A protein surface rich in arginine poses a particular chemical problem. Its charges are well solvated, so a binder must repay the water it displaces with well-placed polar partners, while also fitting the nonpolar patches between them. The site considered here, on the archaeal large ribosomal subunit protein eL33, mixes arginines with exposed valines, acidic side chains and loop backbone.

Target sequence: MKGKVMNYRGGRRTQKTNQMIIAPEKSSSRDDASKLVGKKVEWTTPGGKKINGEVSRVHGGKGYIIARFEKGLPGQSLGTEVEIRD

Starting design, a helical minibinder of 92 residues: QLRALIIKNMFVATDIEELIEAGMQGSPAMEALIRREFVVLGQMLRVSPKHARYIREMRNLLARIASGRQSQRENEDSIMRIFDYIEAVRKQ

A model of the two together, with the target as the first chain:
Amino acid sequence: MKGKVMNYRGGRRTQKTNQMIIAPEKSSSRDDASKLVGKKVEWTTPGGKKINGEVSRVHGGKGYIIARFEKGLPGQSLGTEVEIRD
Amino acid sequence: QLRALIIKNMFVATDIEELIEAGMQGSPAMEALIRREFVVLGQMLRVSPKHARYIREMRNLLARIASGRQSQRENEDSIMRIFDYIEAVRKQ
């Protein structure tokens, strides 16, 4: 399943660049989002390298999630797709 | 069952986080959510006493939010730590 990287999690002082707010396709409620918790997430750099992560929690009431990645994502990740899978 | 309570805990914590972000920490809606979260934590303790330490830490953090004596940033930090404990319980 695909998802869109929406933003970094948190405010300026507590921002963690390895935690991203993601809008999964076909996820419109927090019930939908809760089914994704624990799934693997993969972002592919423009150079073809992969950064792996995991869905850690739901975010908000409209089906968004927060994923924790093994390393921080660059700003160019914003607006791009990730792969969400078991 | 513990998994269903973990999901309920996560949902109530998400509602609390939304009110913190909106600056509504002292509202009647926040008070109601805090009471609901304490109930959920009590249910989790009854179902899974082996996680009592994690649940106690979540209750302590929630009490700090409920006190009304923390800044918005401090409340944001506290709710983030509650989510960390929810994740720790889920992964055991």
């Amino acid at each position: 399943m695909k998802g869109k990287v929406m933003n970094y999690r948190g405010g300026r002082r507590t921002q963690k660049t390895n935690q991203m707010i993601i809008a999964p396709e076909k996820s419109s409620s927090r019930d939908d989002a809760s089914k994704l918790v624990g799934k693997k997430v993969e972002w592919t750099t423009p150079g073809g390298k992969k950064i792996n992560g995991e869905v850690s929690r739901v975010h908000g009431g409209k089906g968004y999630i927060i994923a924790r990645f093994e390393k921080g994502l660059p700003g160019q990740s914003l607006g791009t797709e990730v792969e969400i899978r078991d | 069952q513990l998994r269903a309570l973990i999901i309920k805990n996560m949902f109530v914590a998400t509602d609390i986080e939304e009110l913190i972000e909106a600056g509504m920490q002292g509202s009647p809606a926040m008070e109601a959510l805090i009471r609901r979260e304490f109930v959920v934590l009590g249910q989790m303790l009854r179902v899974s006493p082996k996680h009592a330490r994690y649940i106690r830490e979540m209750r302590n953090l929630l009490a700090r939010i409920a006190s009304g004596r923390q800044s918005q940033r401090e409340n944001e930090d506290s709710i983030m730590r509650i989510f960390d404990y929810i994740e720790a319980v889920r992964k055991q």

All structures and effects on binding described here are computed rather than measured. Each variant is built on the current lead, meaning the best design so far, and compared with it.

The binder initially meets the target with helices 1 and 4. On helix 1, I7, M10 and F11 cover a patch that includes target S34, V37 and V58, while T14 rests against target G60. Binder D15 and E17 form salt bridges with target R30 and R57, respectively. On helix 4, M80 lies against target R9 and F83 against target R57. Binder D84 and E87 pair with target R68, and binder R90 and K91 with target E54.

The first variant, E17D/E87R, is predicted to bind far more weakly than the starting design. Aspartate shortens the reach toward target R57, and arginine puts a positive charge where a glutamate paired with target R68. Either could be responsible, and the model finds no reliable placement for this binder.

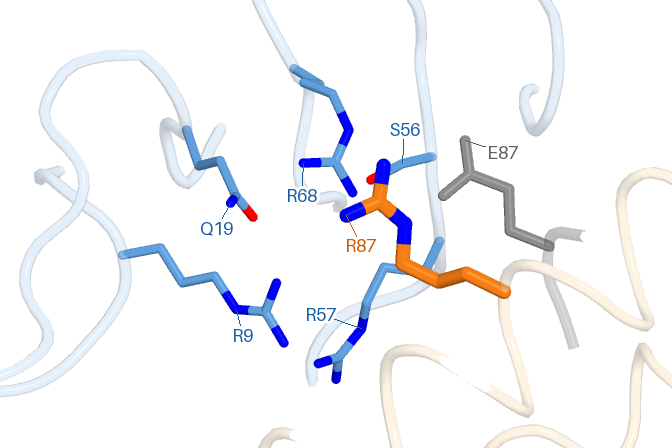
E87R is overlaid on the earlier pose near target R57 and R68, with the old side chain in gray, the new one in orange and target residues in blue. Each close-up shows one of several predicted models, with close polar atoms joined by dashes; the text counts only contacts that most of the models share.

E17T alone is predicted to diminish binding greatly. No dependable complex emerges, but threonine is short and uncharged and cannot reproduce the salt bridge to target R57. Together with the previous variant, this suggests that position 17 needs a negative charge and perhaps glutamate's full length.

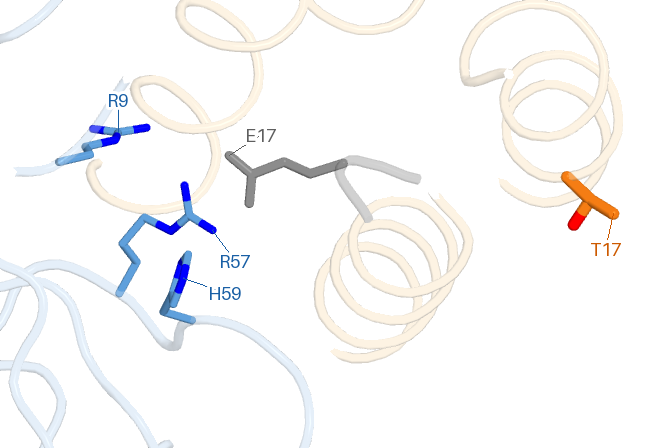
E17T is superimposed on the earlier pose beside target R9, R57 and H59.

With M80E/D84W, the design is less likely to bind, by the model. Glutamate might seem a natural partner for target R9, which the methionine touches, but tryptophan removes a salt bridge to target R68 and adds considerable bulk. The resulting pose is uncertain, and the two effects cannot be separated.

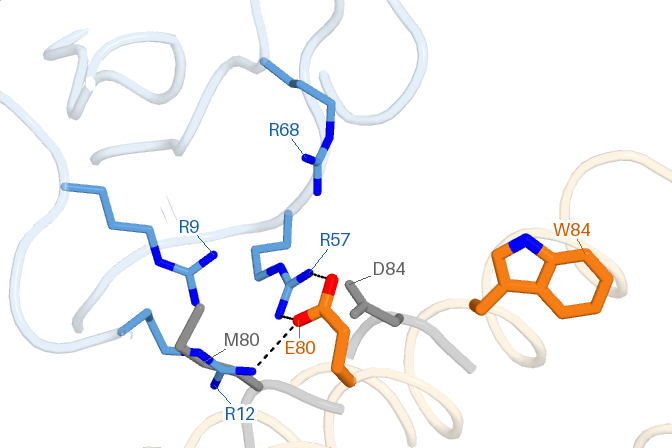
M80E and D84W are shown with target R9, R12, R57 and R68.

E87W/R90K is predicted to be strongly deleterious. In the current lead, E87 pairs with target R68, while R90 pairs with target E54 and leans on target V37. Tryptophan gives up the charge, and lysine keeps its charge but lacks arginine's broad, flat end. With no trustworthy pose to inspect, both remain plausible causes.

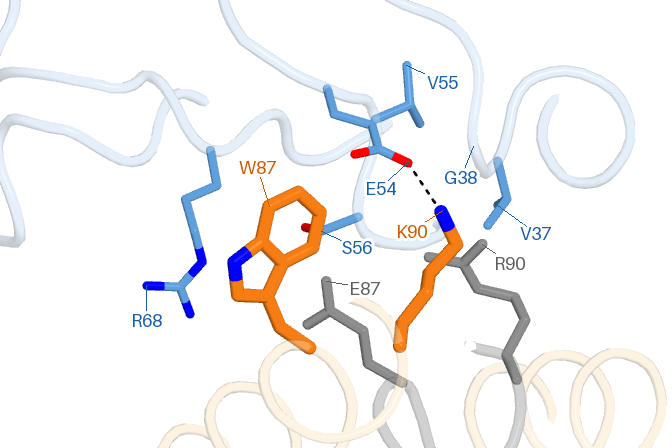
E87W and R90K appear with target residues including V37, E54 and R68.

T14D is predicted to boost binding. Where threonine simply rests against target G60, aspartate forms salt bridges with target R30 and R57, hydrogen-bonds to the G60 backbone and contacts target V58. Binder E17 also gains a salt bridge to target R9. The likely lesson is that a compact carboxylate suits a spot where positive side chains and a backbone hydrogen-bond partner converge. This variant becomes the current lead.

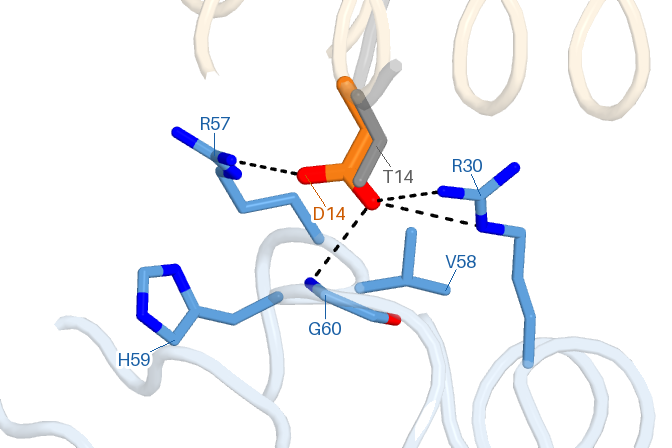
T14D is shown among target R30, R57, V58, H59 and G60.

F83Y is predicted to destabilize the complex severely. The phenylalanine ring lies against target R57, and tyrosine adds only a hydroxyl. That group may lack room or a hydrogen-bond partner, although the model cannot place the variant well enough to tell.

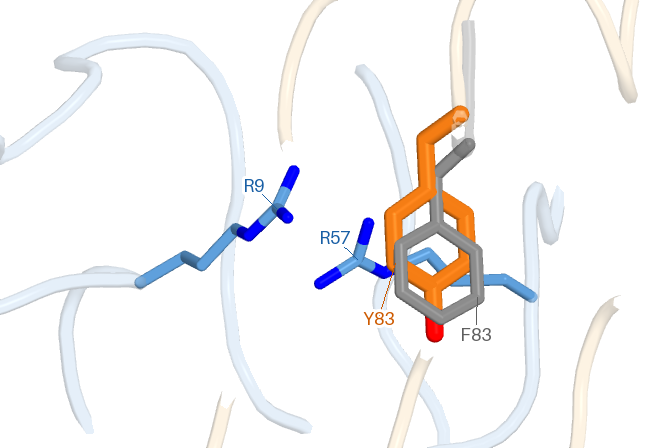
F83Y is drawn beside target R9 and R57.

M10W makes the design far less likely to bind, by the model. Methionine's flexible chain fits against target V37, R57 and V58. A large, rigid indole probably cannot follow the same contour, and no convincing arrangement of the complex is found.

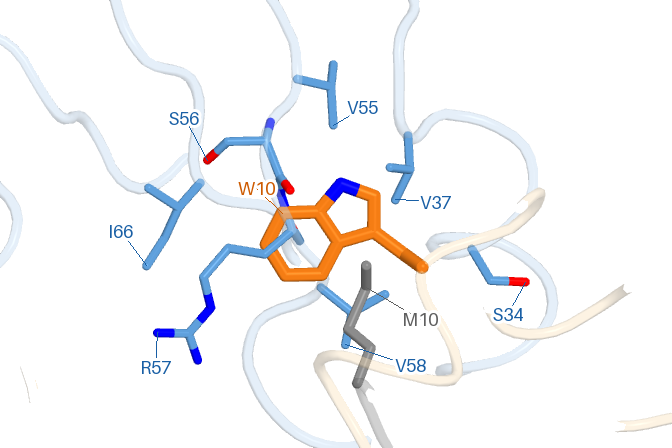
M10W is laid onto the earlier pose near target V37, R57 and V58.

For E21Y/R90Q, the prediction is much weaker binding. Binder E21 has no consistent target contact, whereas R90 has a salt bridge to target E54 that neutral glutamine cannot make. Suspicion therefore falls on position 90, but neither replacement is tested alone and the binding geometry is unresolved.

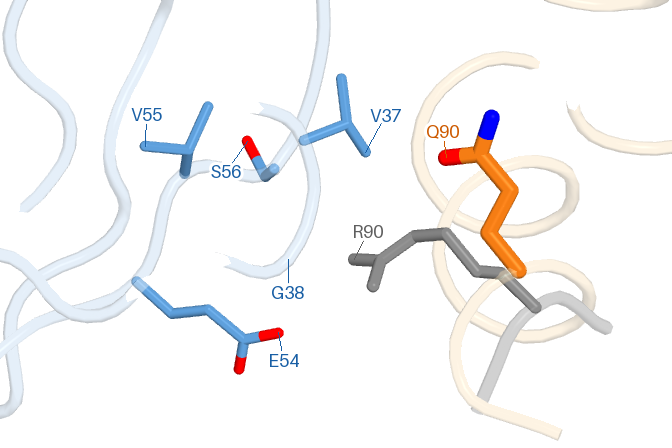
R90Q is overlaid on the earlier pose near target V37 and E54.

E18S/A88L is predicted to be beneficial. Neither position makes a lasting contact with the target before or after, and binder D14 loses its close packing against target R30 while keeping the salt bridge. The contacts do not explain the gain. Both replacements join T14D in the current lead.

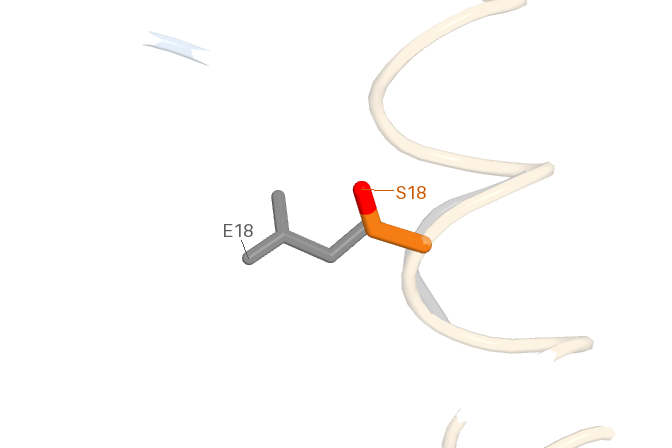
E18S is shown with no target residue close enough to draw.

D14T/L33A is predicted to diminish binding sharply. Restoring threonine removes the carboxylate that pairs with target R30 and R57, and the binder no longer has a well-defined pose. This agrees with the earlier benefit of aspartate, though shrinking L33, away from the interface on binder helix 2, may also disturb the fold.

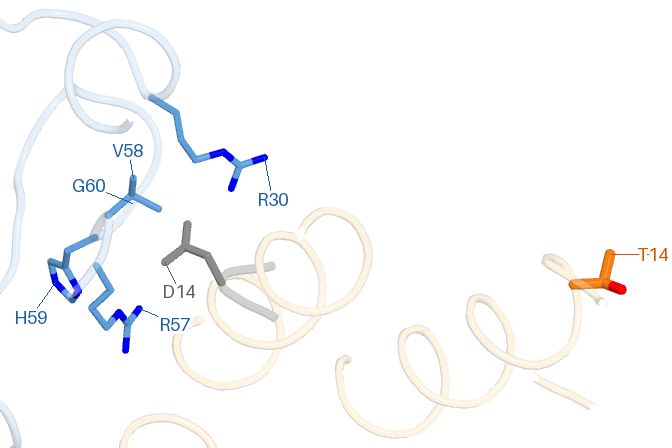
D14T is superimposed on the earlier pose with target R30, R57 and G60.

The D14E variant is predicted to bind far more weakly. Glutamate keeps the salt bridge to target R57 and the hydrogen bond to the target G60 backbone. However, it loses the bridge to target R30 and lies against target H59 instead of V58 and G60. One extra methylene apparently carries the charge out of position, so even a conservative replacement can be costly.

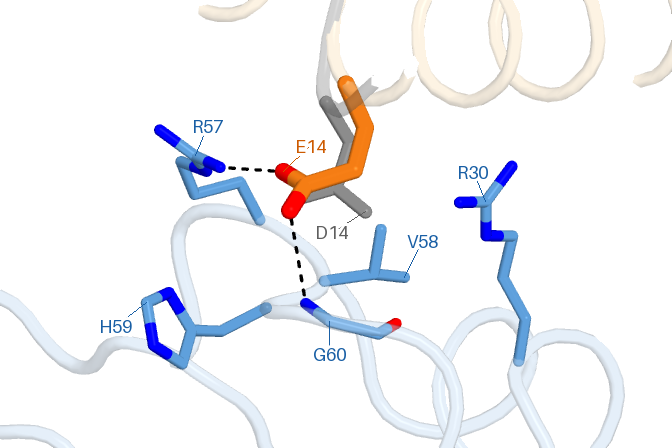
D14E appears among target R30, R57, V58, H59 and G60.

A52S is predicted to be neutral. This position on binder helix 3 has no steady contact with the target as either alanine or serine, which fits the lack of effect. The current lead keeps alanine.

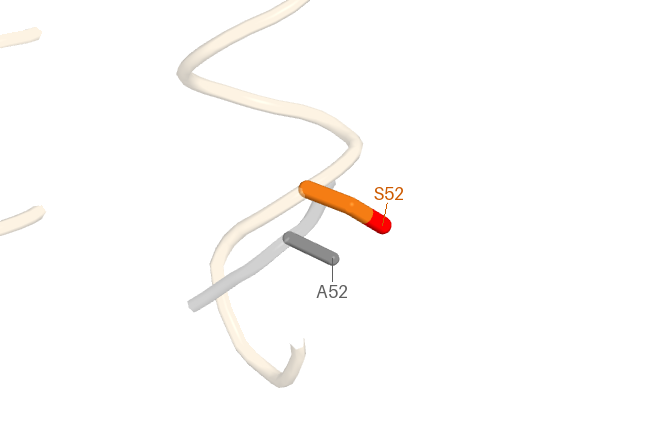
A52S is shown without any target residue in drawing range.

R59E/F83L is predicted to destabilize the complex greatly. Binder R59, on helix 3, does not engage the target, while leucine removes the flat ring lying against target R57. Alongside F83Y, this suggests a specific preference for phenylalanine. The pose is unreliable, however, and the charge reversal at 59 could contribute.

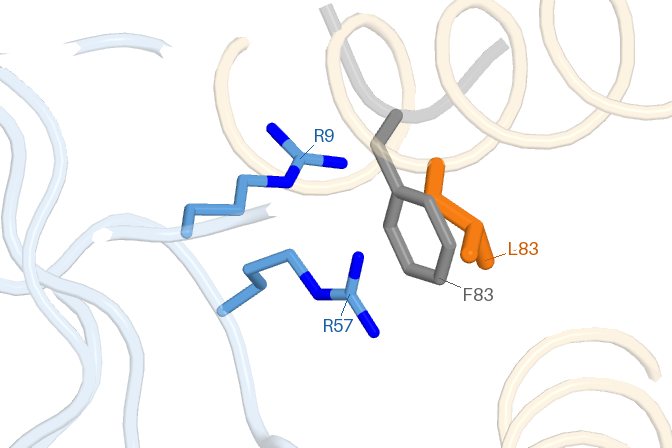
F83L is laid onto the earlier pose beside target R9 and R57.

By the model, F11W/R90P is much less likely to bind. Binder F11 nestles against target R30, D31, S34 and V58, with a backbone hydrogen bond to R30, and tryptophan may be too large there. Proline forfeits the salt bridge to target E54 and tends to disrupt helices. No credible complex is available to distinguish these explanations.

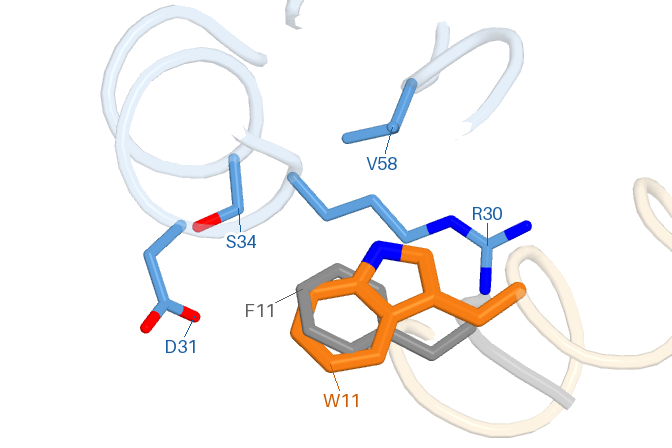
F11W is drawn with target R30, D31, S34 and V58.

E37M/L45E is predicted to bind more tightly. Both positions lie on binder helix 2 and have no persistent target contact in either form. Elsewhere, binder R3 gains a hydrogen bond to the backbone of target V37. A subtle adjustment of the helices could account for this, but the link is indirect and neither replacement can be credited alone. Both are carried into the current lead.

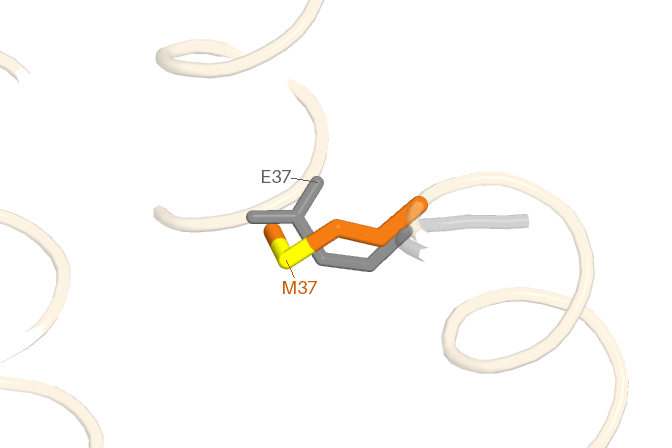
E37M is shown with no target residue near enough to include.

M80S leaves predicted binding essentially unchanged. Methionine's packing against target R9 gives way to a serine hydrogen bond with the same residue, apparently an even trade. Position 80 thus seems not to require a large nonpolar side chain. The current lead retains methionine.

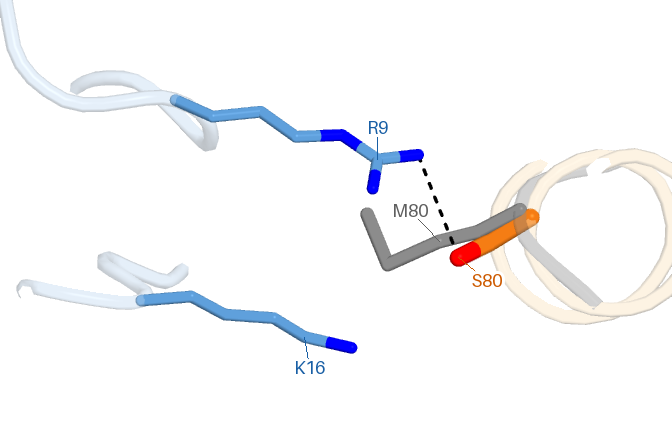
M80S appears beside target R9 and K16.

M10W/M80S is predicted to be highly deleterious. The model cannot settle on a pose, but earlier variants help with interpretation: M80S alone is neutral, whereas M10W alone is very damaging. Tryptophan's poor fit against target V37, R57 and V58 is therefore the probable cause.

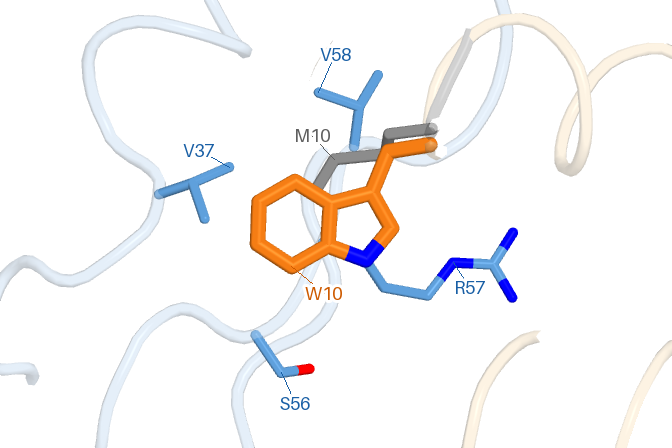
M10W is shown with target V37, S56, R57 and V58.

R73K/E76Y is predicted to have little or no effect on binding. Neither of these helix 4 residues holds a target contact in the current lead. Lysine adds none, and tyrosine only grazes target G10, presumably too little to matter. The pair is not retained.

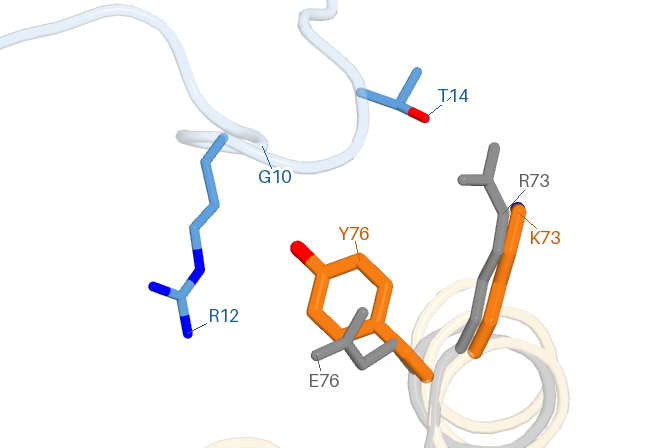
R73K and E76Y are drawn near target G10, R12 and T14.

The best design overall carries T14D/E18S/E37M/L45E/A88L. It is predicted to bind far more tightly than the starting design, and its interface is modelled with confidence.

Final sequence: QLRALIIKNMFVADDIESLIEAGMQGSPAMEALIRRMFVVLGQMERVSPKHARYIREMRNLLARIASGRQSQRENEDSIMRIFDYIELVRKQ

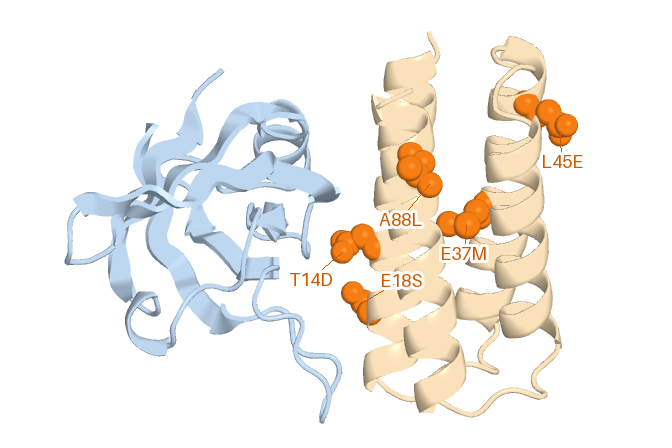
The whole final complex is shown with the target in pale blue, the binder in pale orange and the side chains that differ from the start as orange spheres.

For this target, the predictions favor precisely placed carboxylates on binder helix 1. Position 14 wants aspartate, which reaches target R30, R57 and the G60 backbone, and position 17 is best served by glutamate facing target R57. Binder D15 adds a salt bridge to target R30, I7 contacts target S34, and R3 bonds to the backbone of target V37, although these positions are not varied. Beside the charges, the model prefers closely fitting nonpolar side chains: methionine at 10, phenylalanine at 83 and, less certainly, phenylalanine at 11.

On helix 4, the predictions favor keeping D84 and E87 opposite target R68, and R90 opposite target E54, though that evidence comes from paired replacements. Binder K91 also pairs with target E54 and is untested, while position 80 accepts methionine or serine. Replacements outside the interface can help for reasons the contacts leave unclear. The changes to avoid, by the model, are adding bulk at the nonpolar contacts, removing or reversing paired charges, and assuming that a similar side chain, such as glutamate at 14 or tyrosine at 83, will do the same job.